Redesigning a minibinder against a phosphotyrosine phosphatase domain protein

The starting design is a helical minibinder of 66 residues. It rests its second and third helices, and the loop between them, against helices and loops of its target, a phosphotyrosine protein phosphatase I domain-containing protein.

Target: MADKHKDPPPRDGDSRLTVLFVCAHNSARSQMAEAYVDRLFPGRFLASSAGTEPTTLSPAVIEVMAEEGIDLSGHRAKNVNEFLGRTFDYVVTVCDQARESCPYFPGGGQRLHQSFADPSRCAGDRMEILACVRRIRDEIRAWLIGLWGET

Starting design: MSKLRKFMIDMARSVGDEKAAAFFEKMSEAELIKMFKGNKSFIEQNPNMTPDLVRMYKELKKEYLQ

A model of the two together, with the target as the first chain:
């Protein structure tokens, strides 16, 4: 109670934009997108991620992100309902299921959509699954750079 | 194999996720510890936990979450 009263107000001049990435399970695509925004644009964006039907982090995704020096092993999958009542400058759905199921977030921010292949559908032996997940990772990274990397 | 690794593999199999189980076989112990700590809610909400899995979880919780 007193701690909330004593929290400093948002600082004037804080220009960081808030982004929520949403997919179905928050096990892969939205986690990778969140992590890349934090890596590539740390002074411009404050990213979060969630799922409409959350499960757990994909071990294959943890491994391919570790190749980039990004450790997702401590991340948890989060329900998009945990973010209700917050406002975001961007809400980005990264699969078609999430576009249909993501709840409405008020506040006038932009809604964006870019579908990426589902890493859980990657098949084959371990190396084939890793290569498939890595391709999806690289597509997400490239899309974020194209979207925000020139400013 | 370590008790934590066996637990993570058996947990993945309890929900039918053989791909995750195979990856846990190769994952480093440090990564497994972080995943264990980060997935407390998911583990505790798993309706398919056998008595053996529950017992292993209680022991691992004492070791890594306290």
């Amino acid at each position: 109670m007193a701690d909330k009263h004593k929290d400093p107000p948002p600082r004037d001049g804080d220009s960081r934009l808030t982004v929520l990435f949403v997919c179905a399970h928050n096990s892969a695509r939205s986690q990778m997108a969140e992590a890349y925004v934090d890596r590539l644009f740390p002074g411009r964006f404050l990213a979060s991620s969630a799922g409409t039907e959350p499960t757990t982090l994909s071990p294959a995704v943890i491994e391919v992100m570790a190749e980039e020096g990004i450790d997702l092993s401590g991340h948890r999958a989060k329900n998009v309902n945990e973010f209700l009542g917050r406002t975001f400058d961007y809400v980005v759905t990264v699969c078609d299921q999430a576009r249909e199921s993501c709840p409405y977030f008020p506040g006038g921010g932009q809604r964006l959509h870019q579908s990426f292949a589902d890493p859980s559908r990657c098949a084959g032996d371990r190396m084939e699954i890793l290569a498939c997940v890595r391709r999806i990772r690289d597509e997400i990274r490239a899309w974020l750079i194209g979207l925000w990397g020139e400013t | 194999m370590s008790k934590l690794r066996k637990f993570m593999i058996d947990m993945a199999r309890s929900v039918g996720d053989e791909k995750a189980a195979a990856f846990f076989e190769k994952m480093s112990e440090a990564e497994l510890i972080k995943m264990f700590k980060g997935n407390k809610s998911f583990i505790e909400q798993n309706p398919n936990m056998t008595p053996d899995l529950v017992r292993m979880y209680k022991e691992l919780k004492k070791e890594y979450l306290q």

From the binder's second helix, F23 reaches a largely nonpolar patch around target P59, I129 and L130. From the third, M35 lies against target I62 and S73, and its backbone hydrogen-bonds to that of S73. Every structure and binding verdict here comes from computation, not experiment. Each design is compared with its parent, the best design so far.

Problem: What happens if binder M35, beside target I62 and S73, takes on a polar ring through M35H?

Solution: The design ranks far worse, with no reliable bound arrangement, and the parent stays. Histidine probably cannot match the fit of methionine's flexible, nonpolar chain.

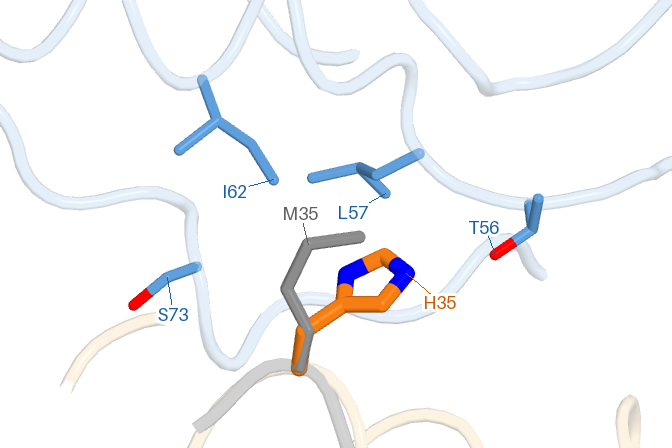
M35H near target T56, L57, I62 and S73, with the old side chain gray, the new one orange and target residues blue. Here and below, any dashes link polar atoms that lie close in one sampled model; the description keeps to bonds found in a majority of the models.

Problem: In the binder's third helix, E31 touches target S73, and F42 lies on target T55 and T56. How do E31I and F42I fare together?

Solution: The pair is predicted to improve binding and is carried forward. I31 only grazes target I62 and S73, I42 rests on T56, and binder F23 gains contact with target E63. The interface may settle a little differently, but neither swap can be credited alone.

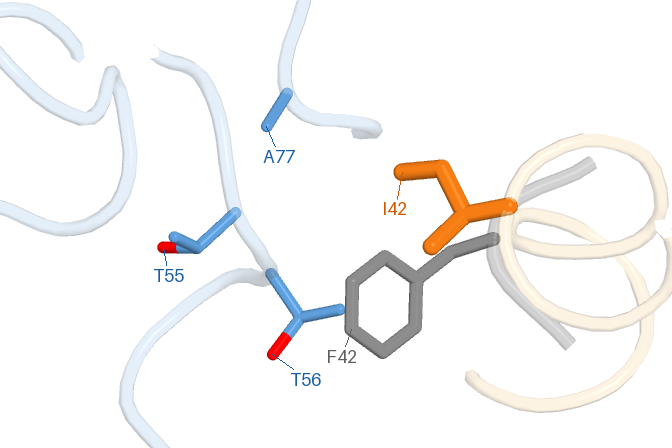
F42I beside target T55, T56 and A77.

Problem: Binder K26, in the second helix, lies against target R126, another positive residue. What does reversing its charge with K26D do?

Solution: The swap is predicted to be harmless, ranking about the same, so the parent is unchanged. D26 forms a salt bridge with R126, but the cost of taking water away from both charges may offset the attraction.

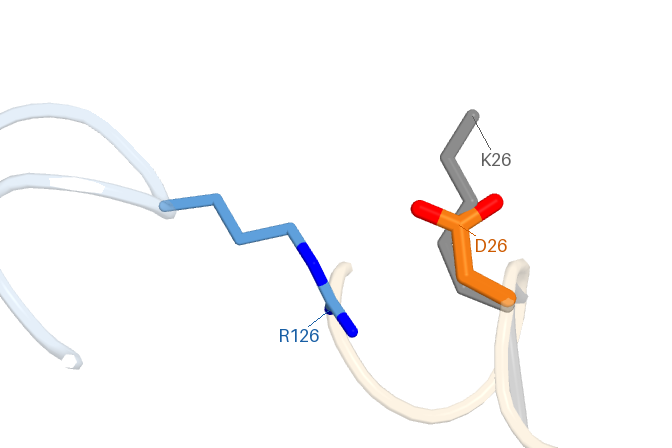
K26D next to target R126.

Problem: Binder K19, in the second helix, touches target I129 and hydrogen-bonds to the backbone of S120 and C122. Binder K26 meets R126, while K34, in the third helix, touches S73 and forms a salt bridge with target D71. What comes of combining K19I, K26D and K34N?

Solution: This design ranks better and becomes the parent. I19 keeps the I129 contact, D26 merely brushes R126, and N34 both touches and hydrogen-bonds to S73. Nonpolar packing and a neutral hydrogen bond may serve better than long, mobile lysines, though the contributions cannot be separated.

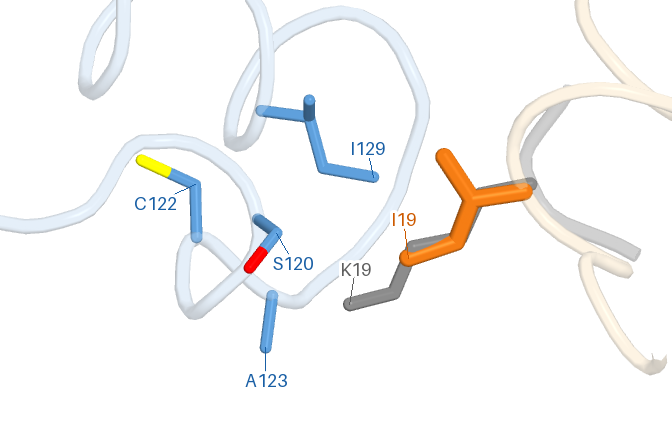
K19I among target S120, C122, A123 and I129.

Problem: Binder M35 now touches target L57 as well as I62 and S73. How does a short acidic side chain, M35D, do here?

Solution: It is predicted to impair binding severely and is dropped. No dependable pose emerges, plausibly because aspartate brings a charge to nonpolar neighbours and leaves space unfilled.

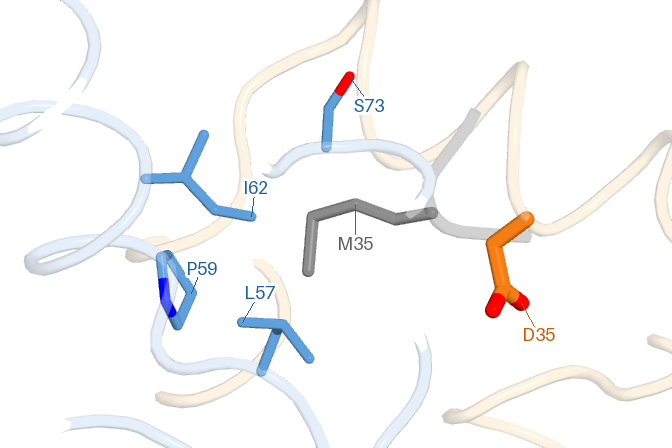
M35D laid onto the parent's pose, with target L57, P59, I62 and S73.

Problem: Binder I19 rests on target I129, I31 skims I62 and S73, and M35 contacts L57, I62 and S73. What follows from I19V, I31L and M35H?

Solution: The design ranks far worse and is set aside, its placement uncertain. M35H is the likeliest cause, given its earlier result alone, but the two conservative swaps are not cleared.

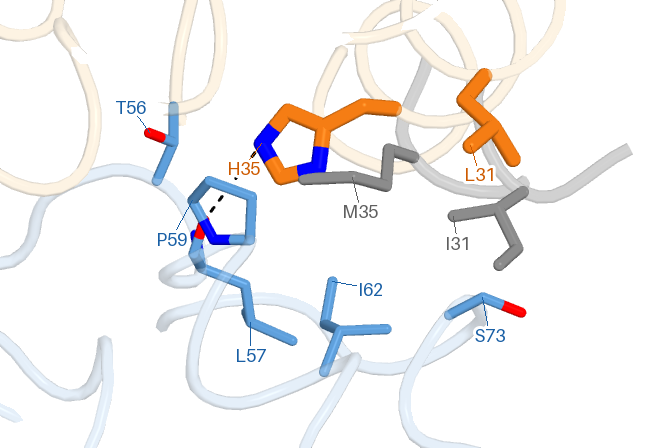
M35H and I31L near target T56, L57, P59, I62 and S73.

Problem: Binder F23 is surrounded by target P59, A60, E63, R126, I129 and L130. What does adding a hydroxyl, F23Y, do?

Solution: It is predicted to weaken binding greatly, so phenylalanine stays. The binder has no convincing pose, suggesting that this pocket lacks either room or a hydrogen-bond partner for the hydroxyl.

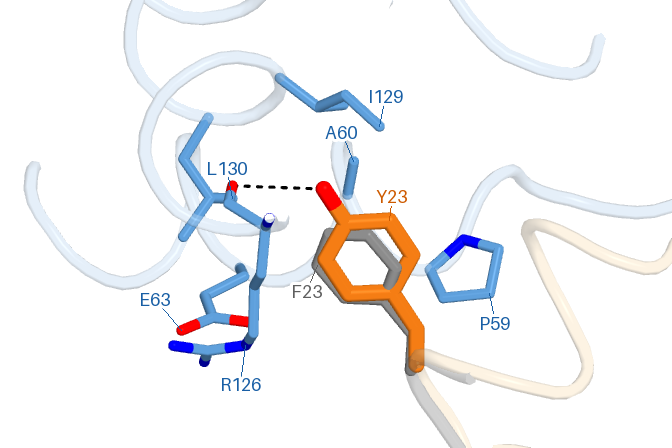
F23Y among target P59, A60, E63, R126, I129 and L130.

Problem: With binder M35 against target L57, I62 and S73, how does M35H alone fare in the present parent?

Solution: It ranks far worse and is discarded. Again the binder cannot be placed reliably, so histidine needs no accompanying swaps at 19 and 31 to disrupt the model.

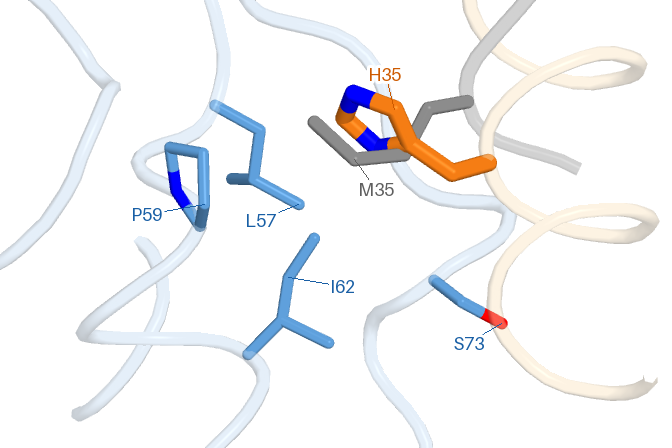
M35H beside target L57, P59, I62 and S73.

Problem: Binder I19 touches target I129, F24 in the same helix touches P59, and M27 in the loop touches P59 and I62. What about I19F, F24D and M27Y together?

Solution: The design is predicted to bind far worse, and the parent stands. No trustworthy complex results. A charge beside P59 or crowding by the new rings could each be responsible.

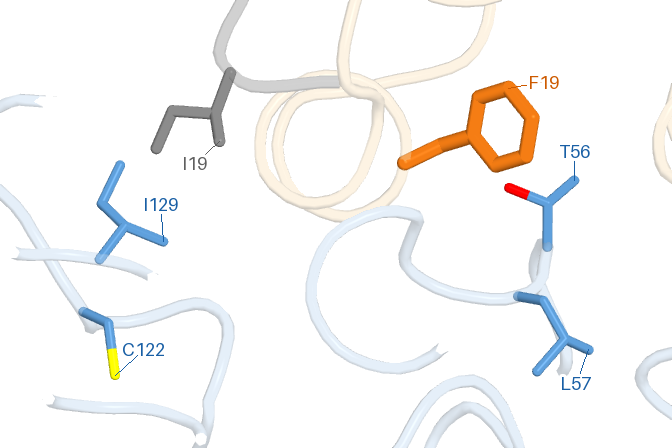
I19F laid onto the parent's pose, with target T56, L57, C122 and I129.

Problem: Binder N39, in the third helix, leans on target T56. What happens when N39G removes its side chain?

Solution: The swap is predicted to strengthen binding greatly and joins the parent. G39 makes no lasting target contact, so contacts do not explain the gain. Perhaps asparagine hinders the helix from settling against the target loop.

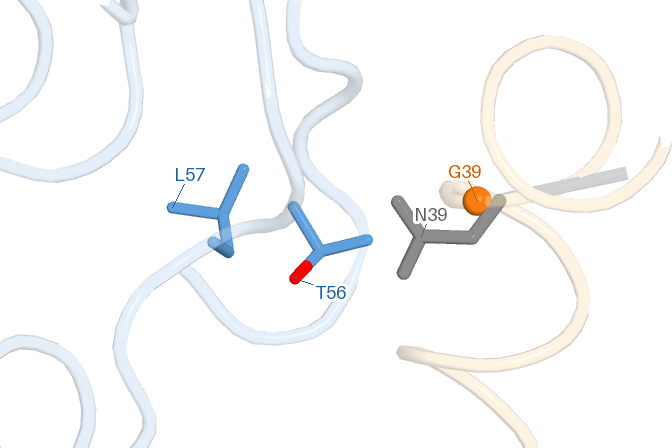
N39G near target T56 and L57.

Problem: Binder M35 sits on target I62 and S73, while G38, a helical turn away, just reaches the target loop from G74 to A77. What do M35F and G38L do?

Solution: They rank far worse and are not kept. The binder finds no clear position, possibly because the added bulk holds its helix off the loop, though either swap could be to blame.

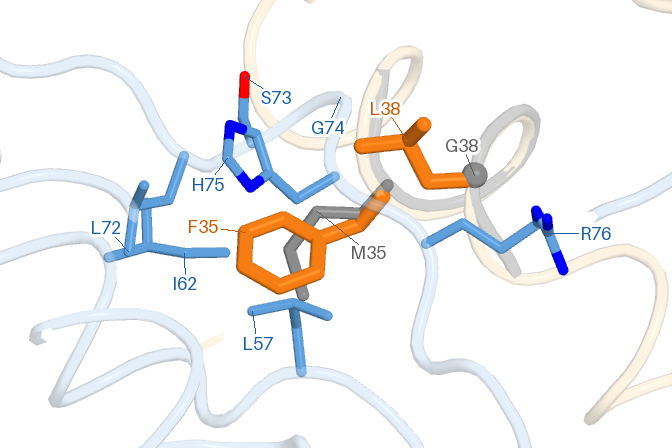
M35F and G38L laid onto the parent's pose, with target L57, I62 and L72 through R76.

Problem: Binder M35 still contacts target I62 and S73. How does M35H behave with G39 in place?

Solution: It is predicted to be very harmful, and methionine remains. This time there is a pose: H35 touches L57 and I62 and keeps the backbone bond to S73, while binder D26 gains a salt bridge with R126. However, binder F23 loses E63 and M27 loses I62, suggesting that accommodating the ring disturbs packing elsewhere.

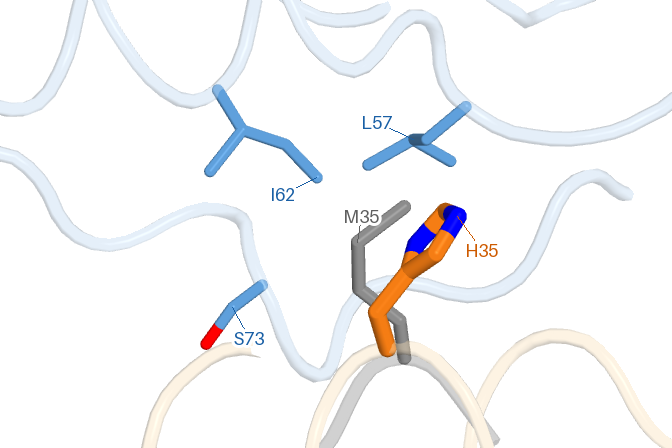
M35H with target L57, I62 and S73.

Problem: Binder F24 and M27 both touch target P59, and M27 also meets I62. What is the effect of F24M with M27K?

Solution: The design is predicted to bind much worse and is dropped, with no settled pose. Lysine's charge on this nonpolar patch is a plausible cause, but losing the aromatic ring may also matter.

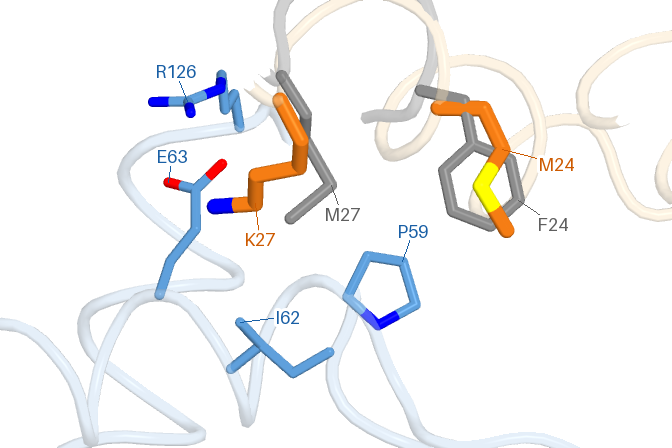
M27K and F24M laid onto the parent's pose, with target P59, I62, E63 and R126.

Problem: Binder G38 lightly brushes target G74 through A77. What does G38H do by itself?

Solution: It ranks far worse, so glycine stays. H38 contacts G74, but binder M35 loses its backbone bond to S73, and I42 loses a contact that the parent makes with target P54. The side chain appears to wedge the surfaces apart.

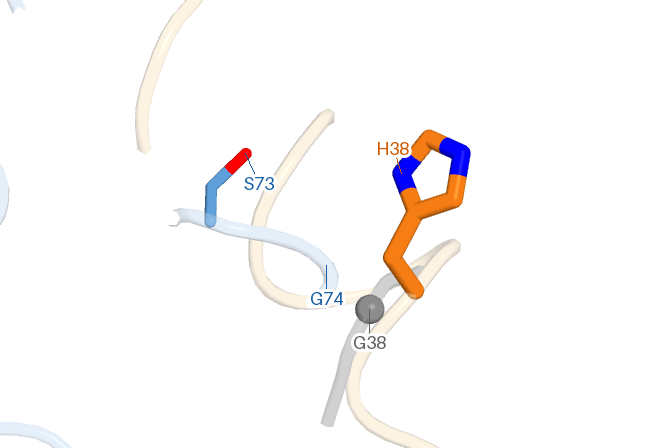
G38H near target S73 and G74, with the parent laid onto the new pose.

Problem: Binder F24 lies against target P59. What does adding a hydroxyl here, F24Y, do?

Solution: The swap is predicted to be helpful and is kept. Y24 still rests on P59, while binder I42 loses target T56. The contacts do not explain the gain, although this site may be more open to a hydroxyl than position 23.

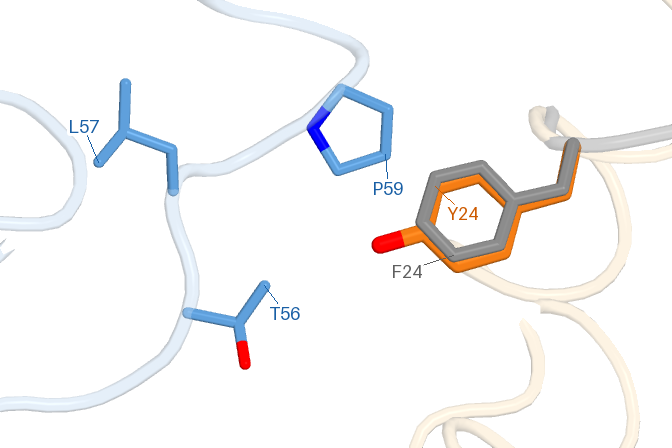
F24Y beside target T56, L57 and P59.

Problem: Binder F23 occupies the pocket between target P59 and L130, M35 meets I62 and S73, and G38 skims G74 through R76. How do F23L, M35W and G38Y fare?

Solution: They are predicted to impair binding sharply, and the parent is retained. No credible pose is found. Leucine may underfill the pocket while the large rings crowd the loop, but these effects are not isolated.

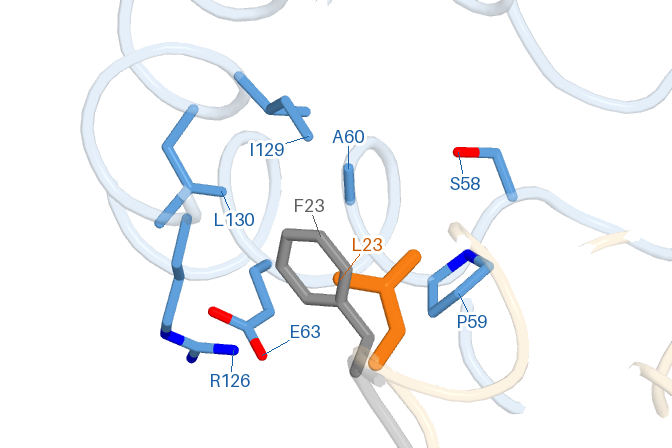
F23L laid onto the parent's pose, with target S58, P59, A60, E63, R126, I129 and L130.

Problem: Binder M27 and M35 share target I62, and touch P59 and S73 respectively. What results from M27H with M35R?

Solution: The design ranks far worse and is not adopted. Its placement is unresolved, probably because polar or charged groups suit the surface around I62 poorly, though neither swap can be singled out.

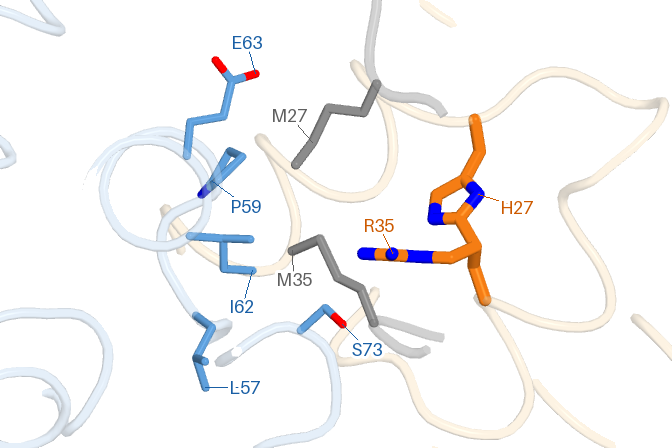
M35R and M27H laid onto the parent's pose, with target L57, P59, I62, E63 and S73.

The best design overall carries K19I, F24Y, K26D, E31I, K34N, N39G and F42I. It ranks far better than the start, and its interface is predicted with confidence.

Final design: MSKLRKFMIDMARSVGDEIAAAFYEDMSEAILINMFKGGKSIIEQNPNMTPDLVRMYKELKKEYLQ

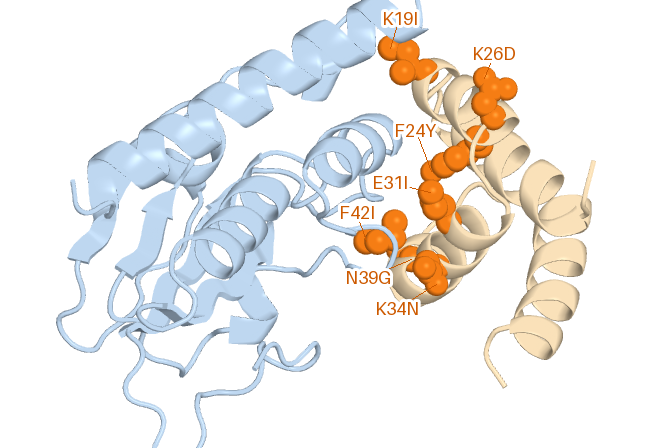
The final complex, with the target pale blue, the binder pale orange and side chains that differ from the start as orange spheres.

What does this target want from a binder? The predictions favor a nonpolar centre, with binder F23 between the target's helices, M27 on target P59 and I62, and flexible M35 against I62, its backbone bonded to S73. Single swaps support F23 and M35, whereas the case for M27 rests on combined ones. Small A20 and an aromatic ring at binder position 24, preferably tyrosine, complete the cover over target P59.

Around that centre, the favored design places I19 on target I129, neutral N34 in a hydrogen bond with S73, and I42 on P54 and T55, though none of these is tested alone. The predictions also favor glycine at binder positions 38 and 39, where the helix passes the target's loops. They show no clear gain from a salt bridge to target R126, and they argue against a hydroxyl at binder position 23, rings or charges at 35, and bulk at 38.